Fitting a nanobody to a thioesterase domain-containing protein

A binder for this site on a thioesterase domain-containing protein has to cover nonpolar side chains that lie among charged ones. Helices present leucine, valine and alanine beside glutamate, arginine and lysine, while a loop carries a phenylalanine between an aspartate and a lysine. Burying nonpolar surface is favorable, but any polar group that loses water in the process needs a new partner.

The target sequence is: MRRGGVPKSAAIPDKSLFKVRVPIQVRFRDTDAMGHINNAVYLSYLELARVRYFAAVADFKDHRDISFILARVEIDYRSPALLTDDLAVYIRTQSLGGAKFISEYLVLEEKTQRVVVTAETVQVCYDYERSAVTRLSPDLRAKIEALEGRKF

The starting binder is a nanobody of 122 residues: DVQLVESGGGSVQAGGSLRLSCAASGRDSYIAAMAWFRQAPGKEREFVVAIYLEIGATSYADSVKGRFTISVDNAKDTVYLQMNSLKPEDTAVYYCAARAVDLNTLSVKMYWGLGTQVTVSS

A model of the two together, with the target as the first chain:
Amino acid sequence: MRRGGVPKSAAIPDKSLFKVRVPIQVRFRDTDAMGHINNAVYLSYLELARVRYFAAVADFKDHRDISFILARVEIDYRSPALLTDDLAVYIRTQSLGGAKFISEYLVLEEKTQRVVVTAETVQVCYDYERSAVTRLSPDLRAKIEALEGRKF
Amino acid sequence: DVQLVESGGGSVQAGGSLRLSCAASGRDSYIAAMAWFRQAPGKEREFVVAIYLEIGATSYADSVKGRFTISVDNAKDTVYLQMNSLKPEDTAVYYCAARAVDLNTLSVKMYWGLGTQVTVSS
Repeated sequence: MRRGGVPKSAAIPDKSLFKVRVPIQVRFRDTDAMGHINNAVYLSYLELARVRYFAAVADFKDHRDISFILARVEIDYRSPALLTDDLAVYIRTQSLGGAKFISEYLVLEEKTQRVVVTAETVQVCYDYERSAVTRLSPDLRAKIEALEGRKF
Repeated sequence: DVQLVESGGGSVQAGGSLRLSCAASGRDSYIAAMAWFRQAPGKEREFVVAIYLEIGATSYADSVKGRFTISVDNAKDTVYLQMNSLKPEDTAVYYCAARAVDLNTLSVKMYWGLGTQVTVSS
């Protein structure tokens, strides 16, 4: 294969690694003709989780509109889910670079703890005023580390 | 949308104390953080203190550290500002602010209360 050492689909991450839980209201419009949540809709659940995660750590004193550009999504559909399922997205920071960070996601059906989706996303810090990639601020890094209870 | 209602403002002599409250309400919103700002006559609105609800962290402006304390109720929908050792320089309209995610649009917005007057006389 092209890149040695790249593992196949990883094991299901332990729920205890995640500090942030985002409940999902599954809507009828989220389902397809088979009654399953449409595979593309999970991306919007991941987006909600990212937005809530960032909102929880962003500095009130920073007036600039700094945001993230989504660069890559890897998603595994572990089992289908239904309108009647009680879903939540668990989200954590897997790694934190200078301008880039990787988020990890676990989507569970809460009544049964059945794994519905596992995923990773790559985000790049972006300054829209300068139209350029920017670095993660030391303050934001510190807040993410405090939330996660670890250093990166 | 999020609505913020401040209370507890008033007049006090220097050295005194006041306790401000801000009750937050709204549908389809996730309130991630709450803060107090203040604006004295002829000055720009300035940051006083914030509480980041998910992580429990607080951040204070240097001018109020050691005198002001922010706290939140168990339901995390009302924040309090205990203001001790008040000085005439603390005279301002105090505004409650919230950063919230609109769960329908995923917009992150700042919401502001109408403010409550604090007057500290010498």

Numbering is sequential along each chain, with no antibody scheme. All structures and effects of mutation are computed, not measured. Each round mutates the best design so far, called the reference.

At the start, binder residues A33, A35, F37, F47, A50, Y52, R99 and M110 surround target F60. The binder's Y52 and R99 also hydrogen-bond to the backbone of that loop, while residues from all three complementarity-determining regions (CDRs) rest against the helices.

Round 1 combines Y30W in CDR1, S59R in CDR2 and R99Q in CDR3. The predicted effect on binding, judged against the reference, is a large reduction. Binder Y30 originally lies against target R52, S59 grazes target K61, and R99 bonds to the backbone of target A58 and D59. The variant has no reliable pose. Glutamine, shorter than arginine and uncharged, may fail to keep those bonds, but its role is not isolated.

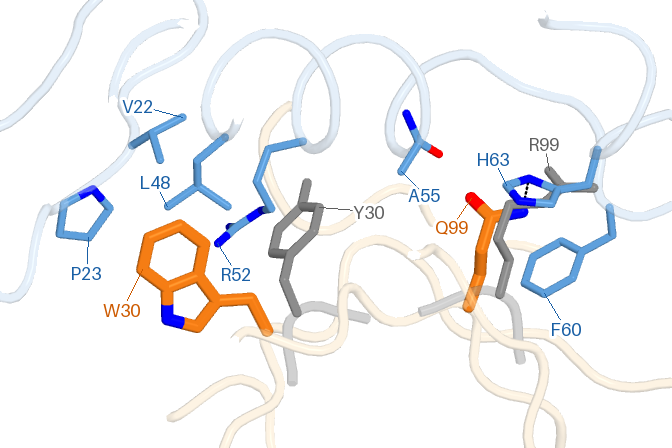
R99Q and Y30W near target R52, A55 and F60, with old side chains gray, new ones orange and target residues blue. Dashes in these pictures mark polar contacts in a single prediction; the description keeps to bonds found in a majority of the models.

Round 2 tries Y30K and A35L in CDR1 with E54W in CDR2. We would expect this variant to bind far more weakly than the reference. The original residues touch target R52, F60 and A56, respectively, and their replacements cannot be placed with confidence. Lysine could repel the arginine, and either leucine or tryptophan could crowd the interface.

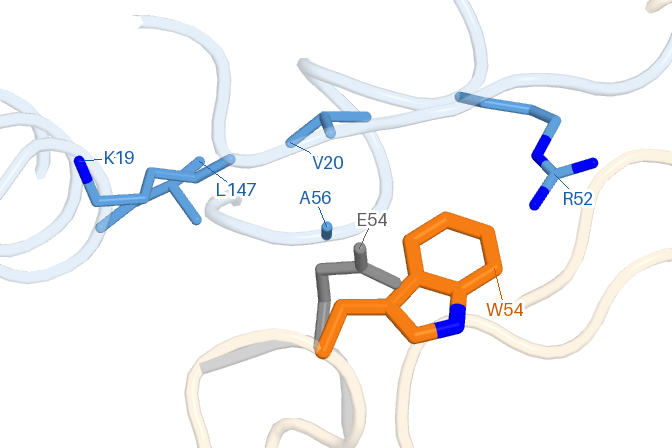
E54W laid onto the reference pose, near target V20, A56 and L147.

Round 3 introduces A35T, R99F and, also in CDR3, L106R. The complex is predicted to form far less readily, and no dependable arrangement emerges. Phenylalanine cannot supply the side-chain hydrogen bonds of binder R99. Meanwhile, threonine adds bulk beside target F60, and arginine replaces a leucine lying against target E47 and L48. Any of these could contribute.

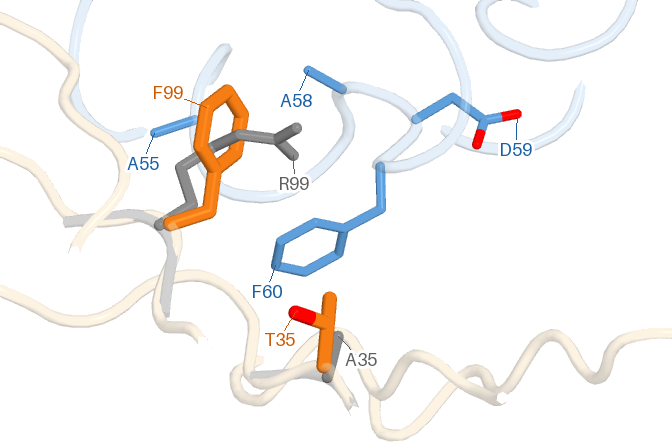
R99F and A35T laid onto the reference pose, with target A55, A58, D59 and F60.

Round 4 makes the single CDR3 mutation V101I. Its computed effect is a reduction in binding. Valine contacts target V51 and R52; isoleucine keeps both and also reaches A55. The contacts do not explain the loss, but they show that touching more of the target need not help.

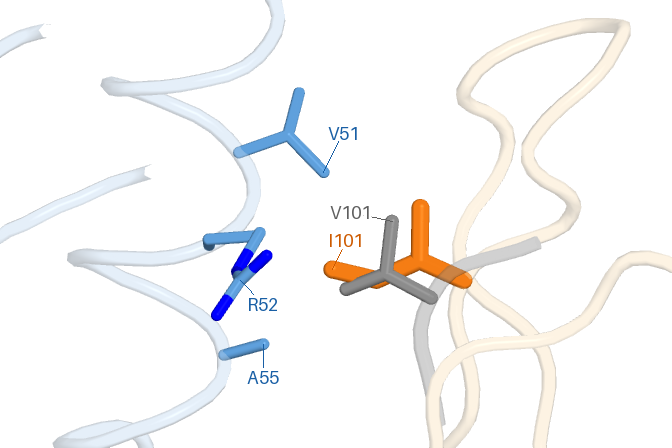
V101I beside target V51, R52 and A55.

Round 5 pairs A50I and I55A in CDR2. Binding is expected to be much weaker than the reference's. Binder A50 adjoins target F60, and I55 meets target K143 and L147, whereas the variant's placement is uncertain. One mutation may overfill the space around the phenylalanine while the other withdraws nonpolar contact from a helix.

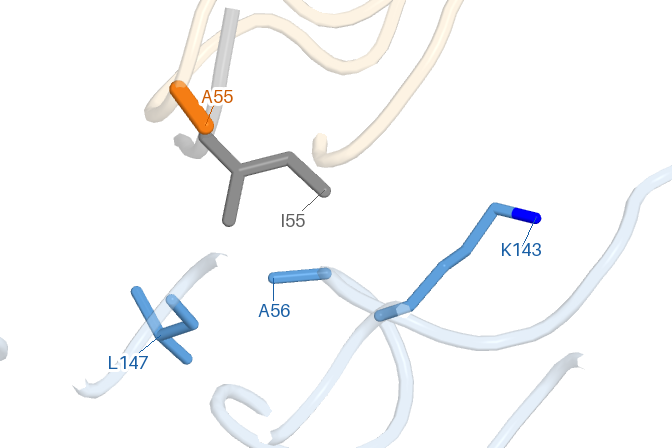
I55A laid onto the reference pose, near target A56, K143 and L147.

Round 6 alters CDR3 with V101H, L103M and V108F. The modelled complex forms less readily. Histidine keeps target V51 but loses R52, and methionine makes no lasting contact where leucine brushed target L48 and R52. Binder F108 engages much more than valine did, lying against target V51, F54 and A55 and forming a backbone hydrogen bond with I66. However, the binder shifts, and its Y52 bonds to the backbone of target A58 instead of F60. That rearrangement may cost more than the new contacts return.

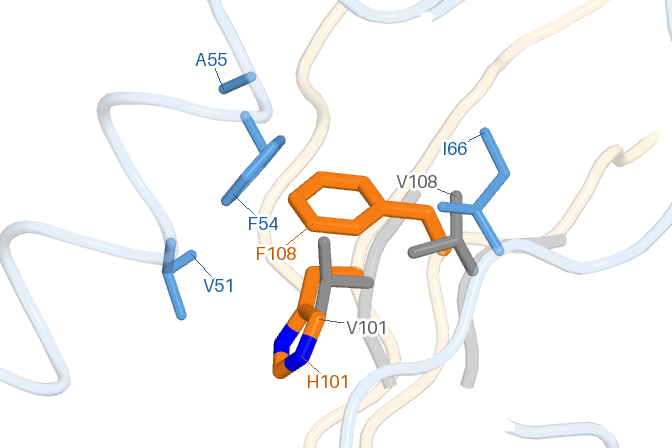
V108F and V101H near target V51, F54, A55 and I66, with the old binder laid onto the new pose.

Round 7 combines Y30W with Y52D and E54L in CDR2. The predicted effect is a steep fall in binding, with no trustworthy pose. Binder Y52 normally touches target D59, F60 and K143 and bonds to the F60 backbone. Aspartate removes the ring and brings a negative charge near target D59, making it a likely cause, although the changes facing target R52 and A56 are not tested separately.

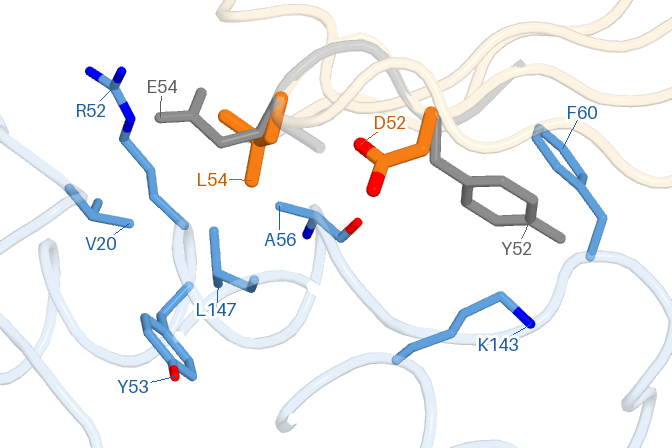
Y52D and E54L laid onto the reference pose, with target V20, A56, F60, K143 and L147.

Round 8 tests L106S alone. We would expect stronger binding than the reference's. Leucine contacts target E47 and L48, while serine keeps only L48. Elsewhere, binder E54 and V101 lose their contacts with target A56 and R52, respectively. A small hydroxyl side chain plausibly suits the neighborhood of the charged E47 better than a bulky hydrocarbon. L106S is carried forward in the new reference.

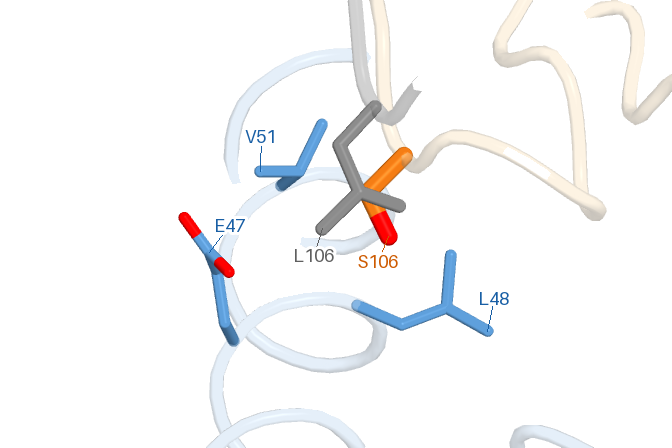
L106S beside target E47, L48 and V51.

Round 9 makes the CDR3 mutation L103F. The complex is predicted to form much less readily. Phenylalanine presses against target L48, which leucine only skims, and the binder moves. Its R99 and S106 gain hydrogen bonds, but its Y52 loses both contact with target D59 and the bond to the F60 backbone. As in round 6, accommodating a ring in CDR3 seems to disturb the hold on the loop.

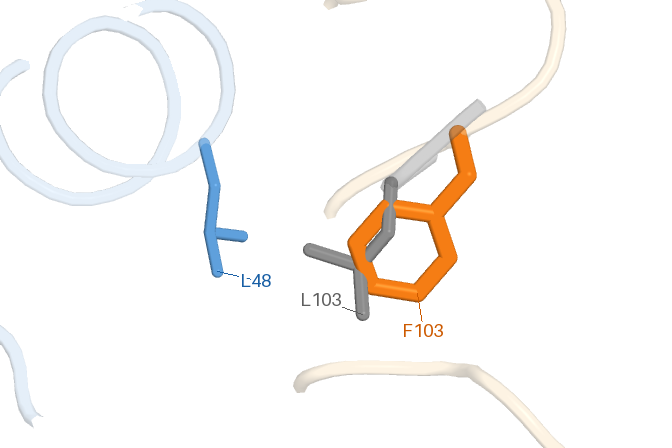
L103F beside target L48, with the old binder laid onto the new pose.

Round 10 tries N104E in CDR3. Its computed effect on binding is about neutral. Asparagine only brushes target Q25 and R27, and glutamate finds no steady partner despite the arginine nearby. The new charge probably stays in water, and the reference is unchanged.

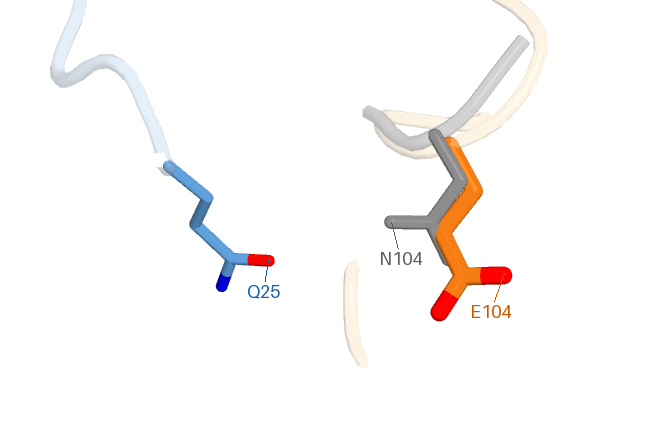
N104E near target Q25.

Round 11 pairs Y30W in CDR1 with M110Y in CDR3. Expected binding is stronger than the reference's. Tryptophan retains target R52 and adds A56, while tyrosine retains target F60 and adds H63. Binder E54 and V101 also recover the contacts lost in round 8. The larger side chains appear to extend an existing fit, though neither can be credited alone. Both are carried forward, which suggests that Y30W was not the main difficulty in rounds 1 and 7.

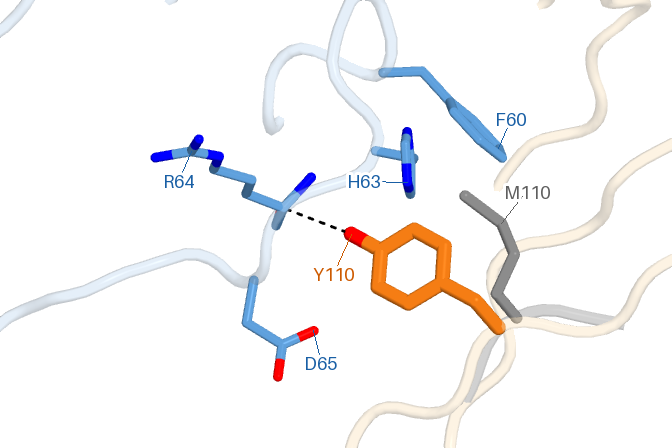
M110Y near target F60, H63, R64 and D65.

Round 12 introduces S59K in CDR2. The modelled complex forms less readily. Serine has no persistent contact, and lysine gains a salt bridge with target D59, but binder R99 loses its bond to that residue's backbone. An exposed ion pair may be too little compensation, and the mutation is dropped.

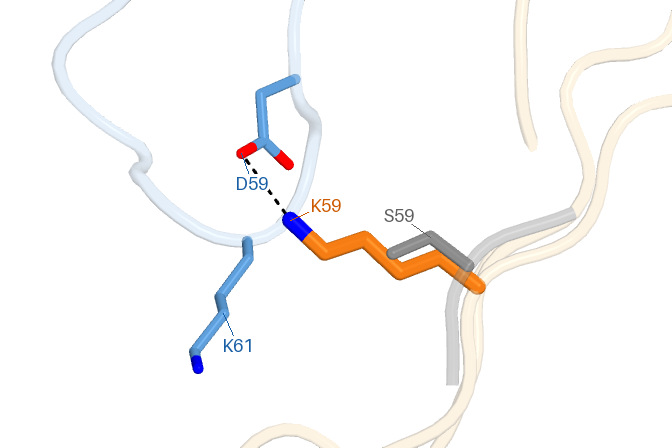
S59K beside target D59 and K61.

Round 13 combines A57R in CDR2 with L103D. The predicted effect on binding is roughly neutral. Arginine reaches target A146, where alanine had no stable contact. Aspartate turns leucine's glancing contacts into a firmer one with target L48 and a salt bridge with R52. However, binder W30 leaves target A56, and R99 loses its bond to the target D59 backbone. Gains and losses may cancel, and the reference stands.

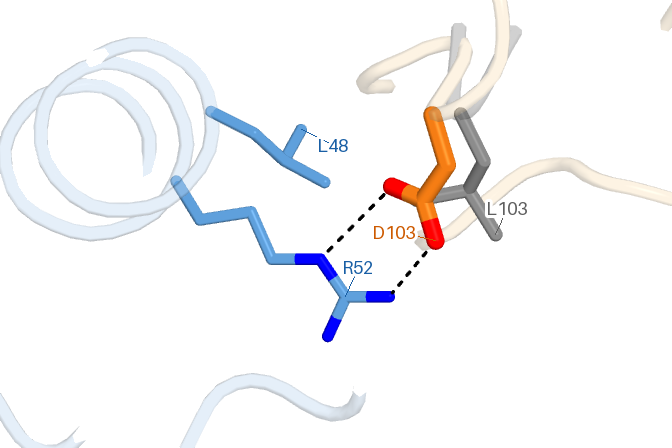
L103D beside target L48 and R52.

Round 14 makes A32I and A33F in CDR1, together with R99V. We would expect far weaker binding than the reference's, and the variant has no convincing pose. The two alanines sit against target A55 and F60, where larger groups may not fit. Valine also cannot replace arginine's bonds to the backbone of target A55, A58 and D59.

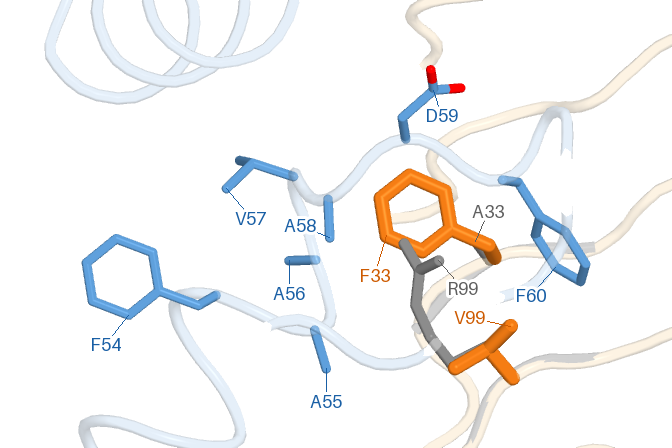
R99V and A33F laid onto the reference pose, with target A55, A58, D59 and F60.

Round 15 combines E54L, A57I and L103D. The complex is predicted to form more readily. Where glutamate touched only target A56, leucine spans V20, A56 and L147, a nonpolar patch well suited to it. Isoleucine lightly brushes target K143 and A146, aspartate again pairs with target R52, and binder W30 again leaves target A56. Because L103D brought no net gain alongside A57R, E54L is a plausible source of the improvement, but no variant isolates it. All three are kept.

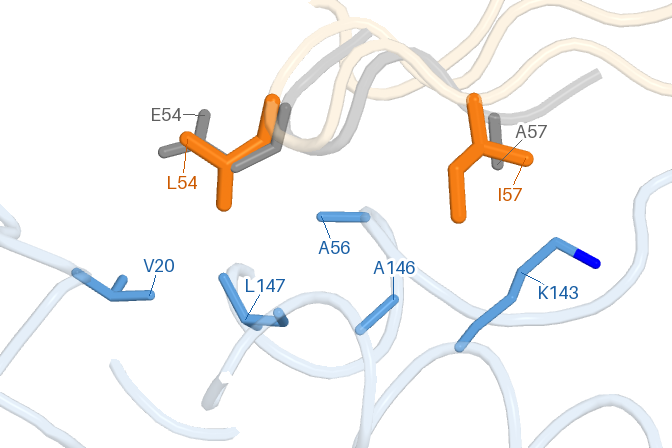
E54L and A57I near target V20, A56, K143, A146 and L147.

The best design carries Y30W, E54L, A57I, L103D, L106S and M110Y. Its interface is confidently modelled, and it is predicted to bind far better than the start.

Its sequence is: DVQLVESGGGSVQAGGSLRLSCAASGRDSWIAAMAWFRQAPGKEREFVVAIYLLIGITSYADSVKGRFTISVDNAKDTVYLQMNSLKPEDTAVYYCAARAVDDNTSSVKYYWGLGTQVTVSS

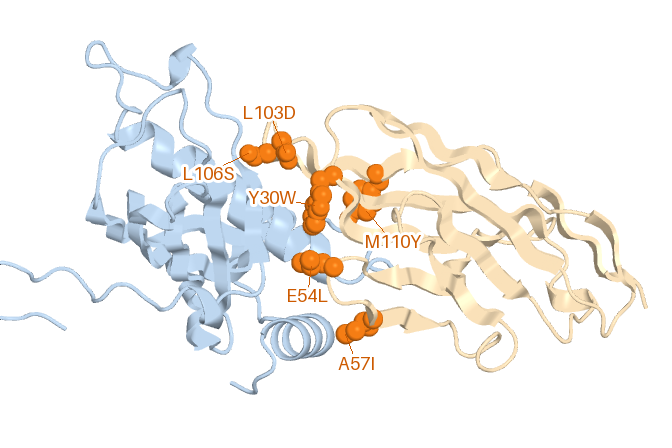
The whole final complex, with the target pale blue, the binder pale orange and side chains that differ from the start as orange spheres.

The predictions favor a binder that encloses target F60 with small residues at 33, 35 and 50 and aromatic ones at 37, 52 and 110, while Y52 and R99 hydrogen-bond to the target backbone. Around this center, they favor aliphatic residues at binder 54 and 55 against target L147, valine at 101 against target V51, and a small polar residue at 106 near target E47. Tryptophan at 30 and aspartate at 103 suit target R52, at least in combination with other mutations. They disfavor lysine at binder 59, extra bulk at 101 or 103, and combinations that crowd the phenylalanine pocket or replace Y52 or R99. New contacts appear least useful when they pull the binder out of its hold on the target loop.